Designing a minibinder against a DNA processing protein from Mycoplasmopsis fermentans

Target sequence, possibly one domain of the protein: MQSNCKKEQILLIMKELIIYLSWKYEGNIWKIYEFLKTYKTVAQAKIDEVLNELKQKGIKYITAFDDNFPEILKNYRYSPYVLFYKGNIKILKLLETQNKNEVFIEWDFENKKILFTSLNSKGKSKIIYILDCGFNHLNKKINYKKELYITQFPFQTLPSKINQESSEKLLNCLFTA

Starting binder, 77 residues: SEKMMLVAGLIILIAMFLRKAGALTEEDRKYLAKAYSNLLNGNFTDEDIEEYKEQADKSLEKVKEKYPDEYEYYINQ

The site is largely helical. It includes a hydrophobic stretch (target I10, I13, M14, L17), aromatic side chains (W30, Y33, Y39, F65, Y81) and positive charges (K7, K37, R77). The binder has four helices, and helix 1 supplies much of the starting contact. All structures and effects here come from computation, not from experiment. Each design is made from, and compared with, the best sequence so far, called the template.

Design 1. The edit is Y74W, in binder helix 4, where the tyrosine rests against target W30. The binder with Y74W is predicted to roughly match the template. Tryptophan meets the same W30 and finds no new partner, so the larger ring seems to add little. The template is unchanged.

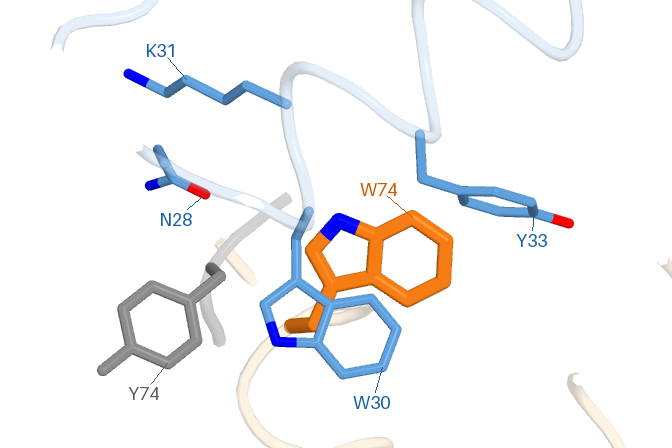
Y74W near target N28, W30, K31 and Y33, with the old side chain in gray, the new one in orange and target residues in blue. These views use one predicted model apiece and draw its polar contacts as dashes; the text goes by what most predictions agree on, which may be fewer bonds.

Design 2. Two edits fall in helix 1, I11L and F17N. Binder I11 has no consistent partner on the target, while F17 lies against target Y33 and K37. The sequence containing both is predicted to bind more tightly. L11 reaches target M14, and N17 gives up K37 but hydrogen-bonds to Y33. Binder I12 also gains target L17 and I18. Either the added hydrophobic contact or the hydrogen bond could be responsible, since neither edit is tested alone. Both enter the template.

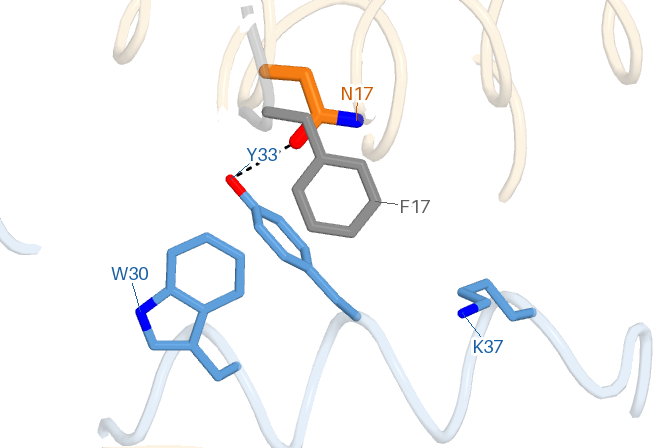
F17N beside target W30, Y33 and K37.

Design 3. The edit is I12T, in helix 1. The isoleucine sits among target M14, L17, I18, L36 and F65. The predicted effect is that binding gets much weaker. The model no longer places the binder with confidence, so there are no new contacts to interpret. Threonine is smaller and carries a hydroxyl, which probably suits this oily pocket poorly. I12 stays.

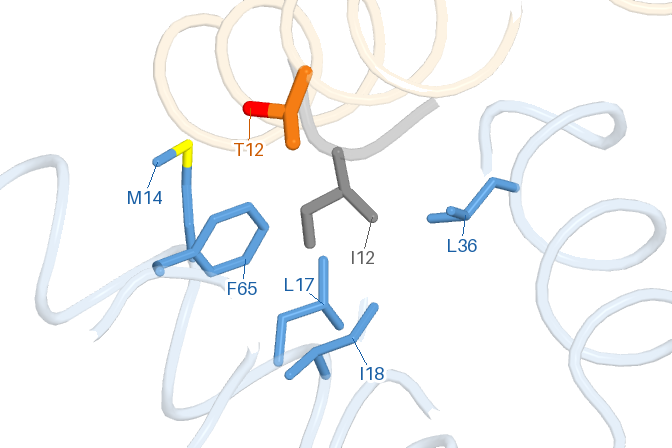
I12T among target M14, L17, I18, L36 and F65.

Design 4. The edit is K20H, in the loop after helix 1. The lysine touches target W30 and hydrogen-bonds to the backbone of target R77. The binder with K20H is expected to outbind the template. Histidine keeps W30, adds target I29 and trades the R77 bond for one to target Y33. A compact ring that can also hydrogen-bond plausibly fits this aromatic corner better than a flexible, charged chain. H20 is carried forward.

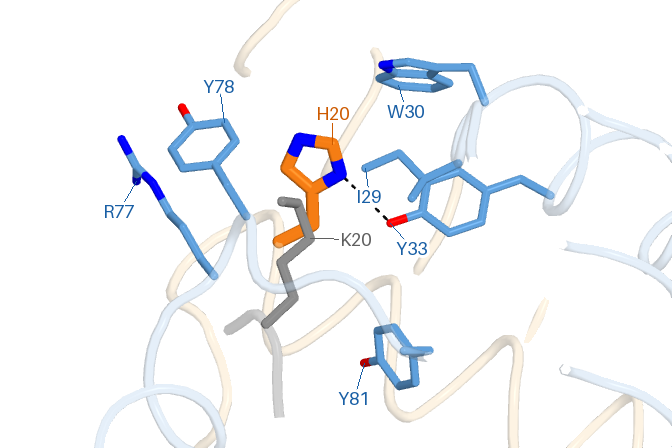
K20H with target I29, W30, Y33 and R77 nearby.

Design 5. The edits are L60F in helix 3 and E70Q in helix 4. Binder L60 contacts target Y33 and K37, and E70 lies against target W30 and hydrogen-bonds to it. The sequence containing this pair binds far more loosely in the prediction. F60 retains only Y33, Q70 moves to target Y78, and binder M16 and H20 lose their hydrogen bonds to Y33. The interface appears to shift, but this design alone cannot say which edit is responsible. Neither is kept.

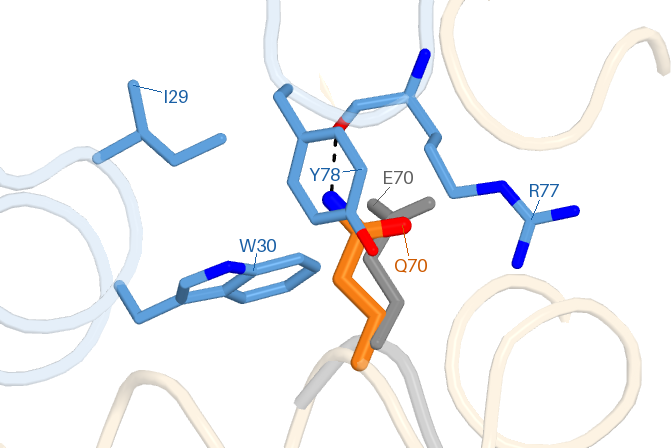
E70Q near target W30, R77 and Y78, with the old binder superimposed on the new pose.

Design 6. The edit is M5F, early in helix 1, where methionine fits among target I13, L17, T41 and V42. The computed effect is that binding gets weaker. Phenylalanine keeps all these neighbours and adds target I47, while binder Y71 loses target E34. The local contacts do not explain the decline, though a rigid ring may fit less comfortably than a flexible chain. M5 remains.

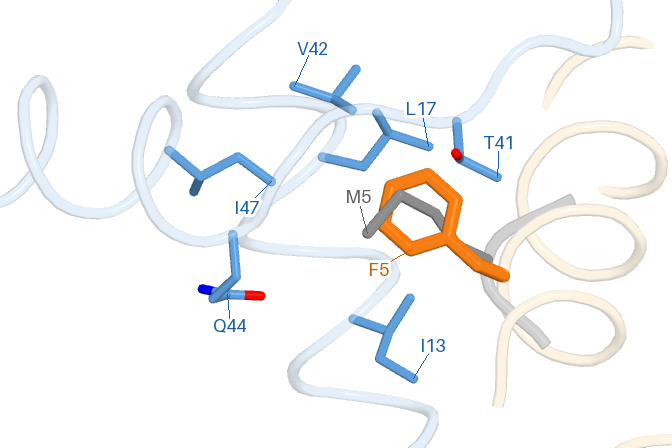
M5F among target I13, L17, T41, V42 and I47.

Design 7. The edit is E70Q by itself, replacing the helix 4 glutamate that touches and hydrogen-bonds to target W30. The binder with E70Q is predicted to underperform the template by a wide margin. Glutamine hydrogen-bonds to target R77 and Y78 instead, and binder M16 and H20 again lose their bonds to target Y33. The two side chains are nearly the same shape, so the negative charge probably matters, perhaps because R77 is close. This edit could account for design 5 without any harm from L60F. E70 stays.

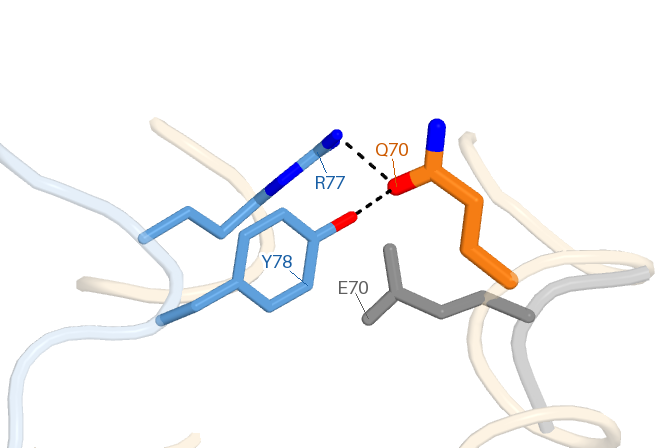
E70Q beside target R77 and Y78, with the old binder overlaid on the new pose.

Design 8. The edits are L13Y in helix 1 and Q77N at the binder's C-terminus. L13 nestles against target Y33, L36 and K37, and Q77 touches target I162. The sequence containing both is expected to bind much more loosely. Y13 loses K37, N77 only grazes target K31 and I162, and binder H20 loses its hydrogen bond to Y33. The tyrosine may disturb the fit around Y33, but the pair leaves the cause open. Both edits are dropped.

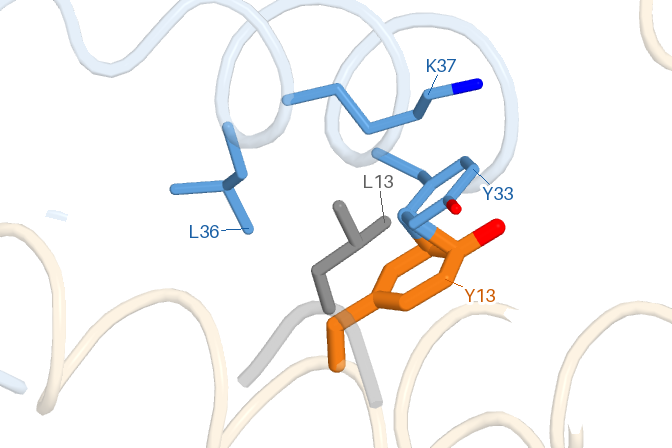
L13Y next to target Y33, L36 and K37.

Design 9. The edit is M5L, at the helix 1 position surrounded by target I13, L17, T41 and V42. The modelled effect is that binding gets weaker. Leucine loses these partners and touches only target I47, and the hydrogen bonds from binder M16 and H20 to target Y33 disappear. With both a ring and a branched chain faring worse, the pocket seems to prefer methionine's long, unbranched shape. The template keeps M5.

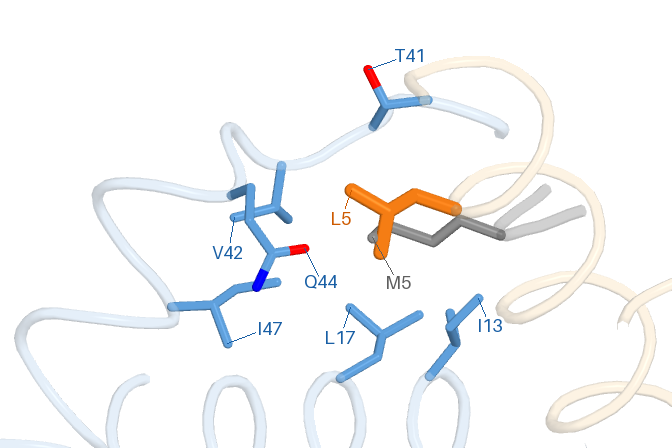
M5L with target I13, L17, T41, V42 and I47.

Design 10. The edit is L40F, in helix 2, where leucine leans on target K7 and I10. The binder with L40F is predicted to outbind the template. Phenylalanine holds both contacts and extends to target L11 and M14. The broader ring probably covers hydrophobic surface that leucine leaves exposed, and the gain comes despite a lost backbone hydrogen bond between binder M16 and target Y33. F40 joins the template.

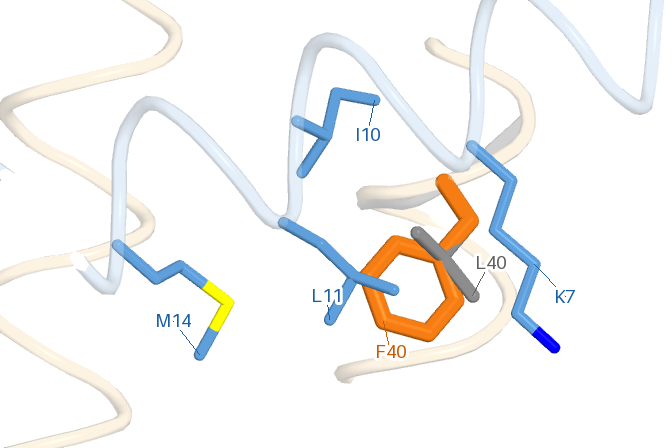
L40F against target K7, I10, L11 and M14.

Design 11. The edit is L13Y, now alone, at the helix 1 leucine that contacts target Y33, L36 and K37. The sequence containing L13Y is computed to bind far more loosely. Tyrosine keeps those neighbours and adds target Y39, yet binder K64 loses its salt bridge to target E34, and binder Y67 its hydrogen bond to target R77. The ring may be accommodated at the expense of contacts elsewhere. L13Y could therefore explain design 8 without Q77N. L13 stays.

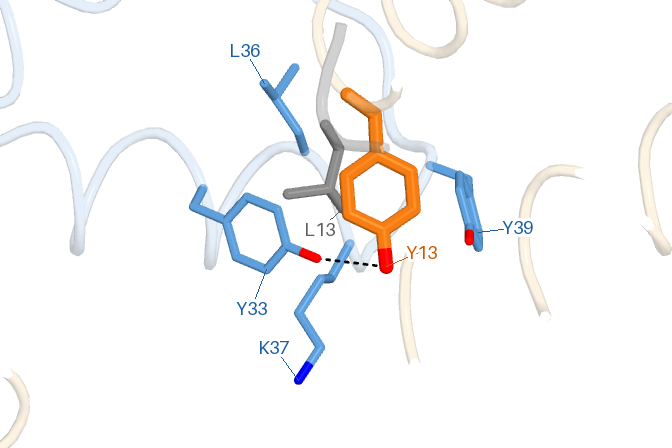
L13Y among target Y33, L36, K37 and Y39.

Design 12. The edit is L6I, in helix 1, where leucine lies against target Y39. The predicted effect is that binding gets much weaker. Isoleucine touches target T41 instead, and binder E2 loses its hydrogen bond to T41. Although the two residues are isomers, isoleucine branches closer to the backbone, which may keep it from reaching Y39 and unsettle this end of the helix. L6 is retained.

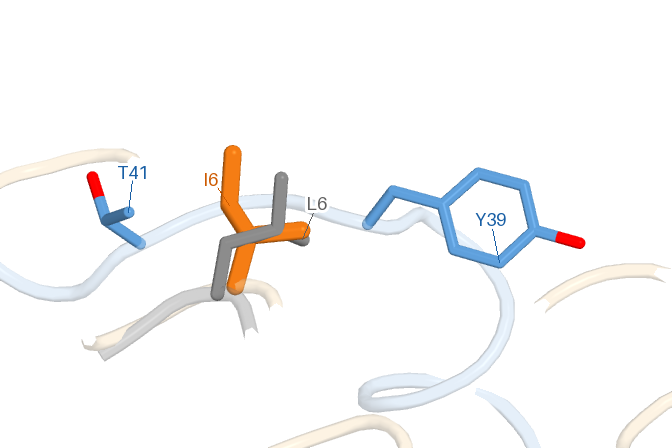
L6I near target Y39 and T41.

Design 13. The edit is D48E, in helix 3, at a residue with no persistent target contact. The binder with D48E is expected to outbind the template. Glutamate has no such contact either. Elsewhere, binder M4 gains target Q9 and I13, M5 trades target V42 for I47, and L10 and L13 lose target Y39 and K37, respectively. These shifts offer no clear explanation. Glutamate favors helices more than aspartate does, so the benefit may lie in the binder's own fold. E48 is carried forward.

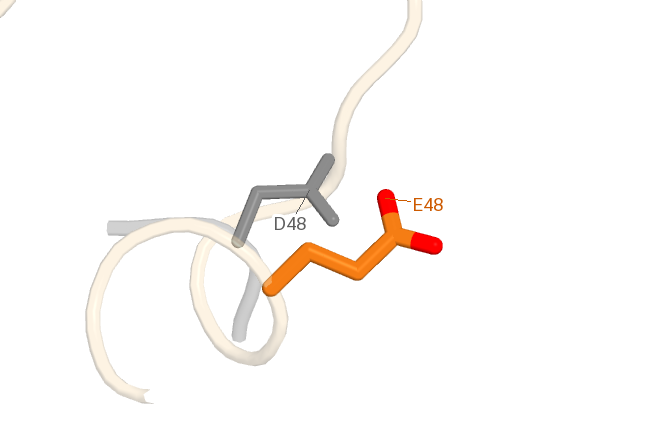
D48E, with no target residue close enough to be drawn.

Design 14. The edit is L13W, in helix 1. In this template the leucine contacts target Y33, L36 and Y39. The sequence containing L13W is predicted to bind more loosely. Tryptophan adds target K37, but along the same helix M5 loses target L17, L6 loses Y39 and A15 loses F65. Both aromatic replacements thus seem to displace other contacts. The larger tryptophan costs less than tyrosine did on its template, so size alone is an unlikely explanation. L13 remains.

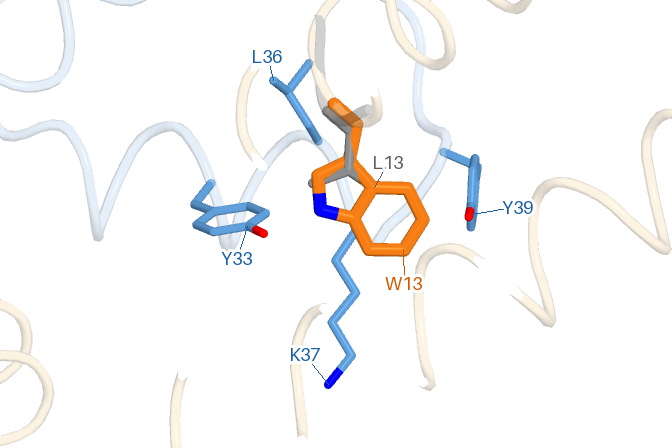
L13W beside target Y33, L36, K37 and Y39.

Design 15. The edit is A56L, in helix 3, where alanine just brushes target Y39. The computed effect is that binding gets much weaker. Leucine makes no firmer contact with Y39, while binder M16 loses target I29, and both M16 and N17 lose backbone hydrogen bonds to target Y33. The extra bulk may crowd the binder's own helices and alter how helix 1 meets the target. A56 stays.

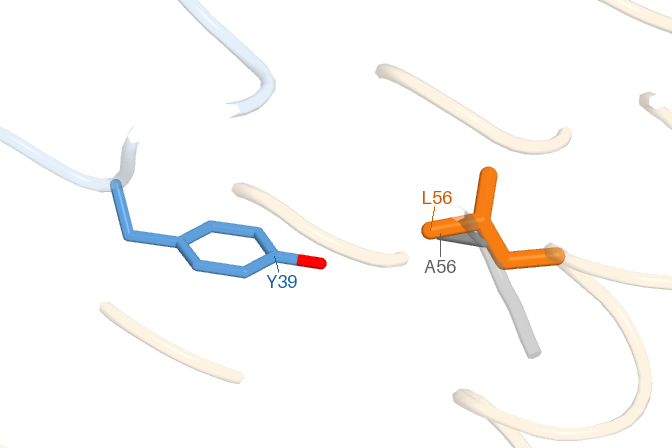
A56L near target Y39.

The best sequence is design 13, which carries I11L, F17N, K20H, L40F and D48E. It is predicted to bind far better than the starting binder, and its interface is modelled with confidence.

Final binder: SEKMMLVAGLLILIAMNLRHAGALTEEDRKYLAKAYSNLFNGNFTDEEIEEYKEQADKSLEKVKEKYPDEYEYYINQ

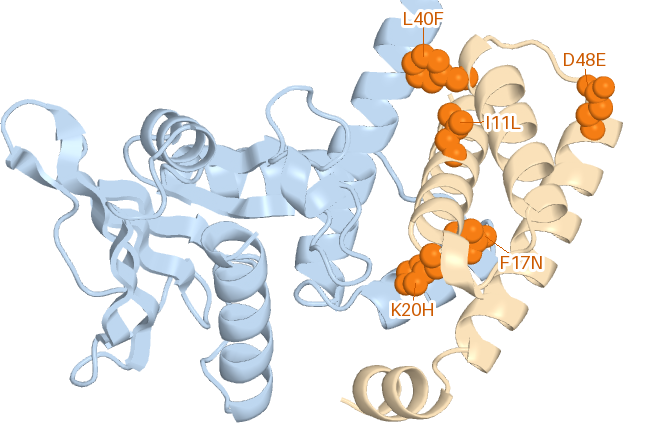
The whole final complex, with the target in pale blue, the binder in pale orange and the side chains that differ from the start as orange spheres.

For this target, the predictions favor a helix 1 whose hydrophobic side chains have particular shapes. They want flexible methionine at binder position 5 against target I13 and L17, leucine at 6 against Y39, isoleucine at 12 in the pocket around M14 and F65, and leucine at 13 against Y33 and L36. A larger ring pays off at binder position 40, over target K7, I10 and L11.

Around target Y33, the predictions favor hydrogen-bonding partners: histidine at binder position 20, and asparagine at 17, which is supported only together with leucine at 11. Position 70 does better with glutamate, which in the final model forms a salt bridge with target R77. Glutamate is also preferred at 48, away from the interface, while tyrosine and tryptophan serve about equally at 74.

The changes the predictions advise against are a small polar residue at binder position 12, aromatic rings at 5 or 13, early or added branching at 6 or 5, loss of charge at 70 and extra bulk at 56. An edit that touches more of the target can still lower predicted binding, so judge it by the whole interface.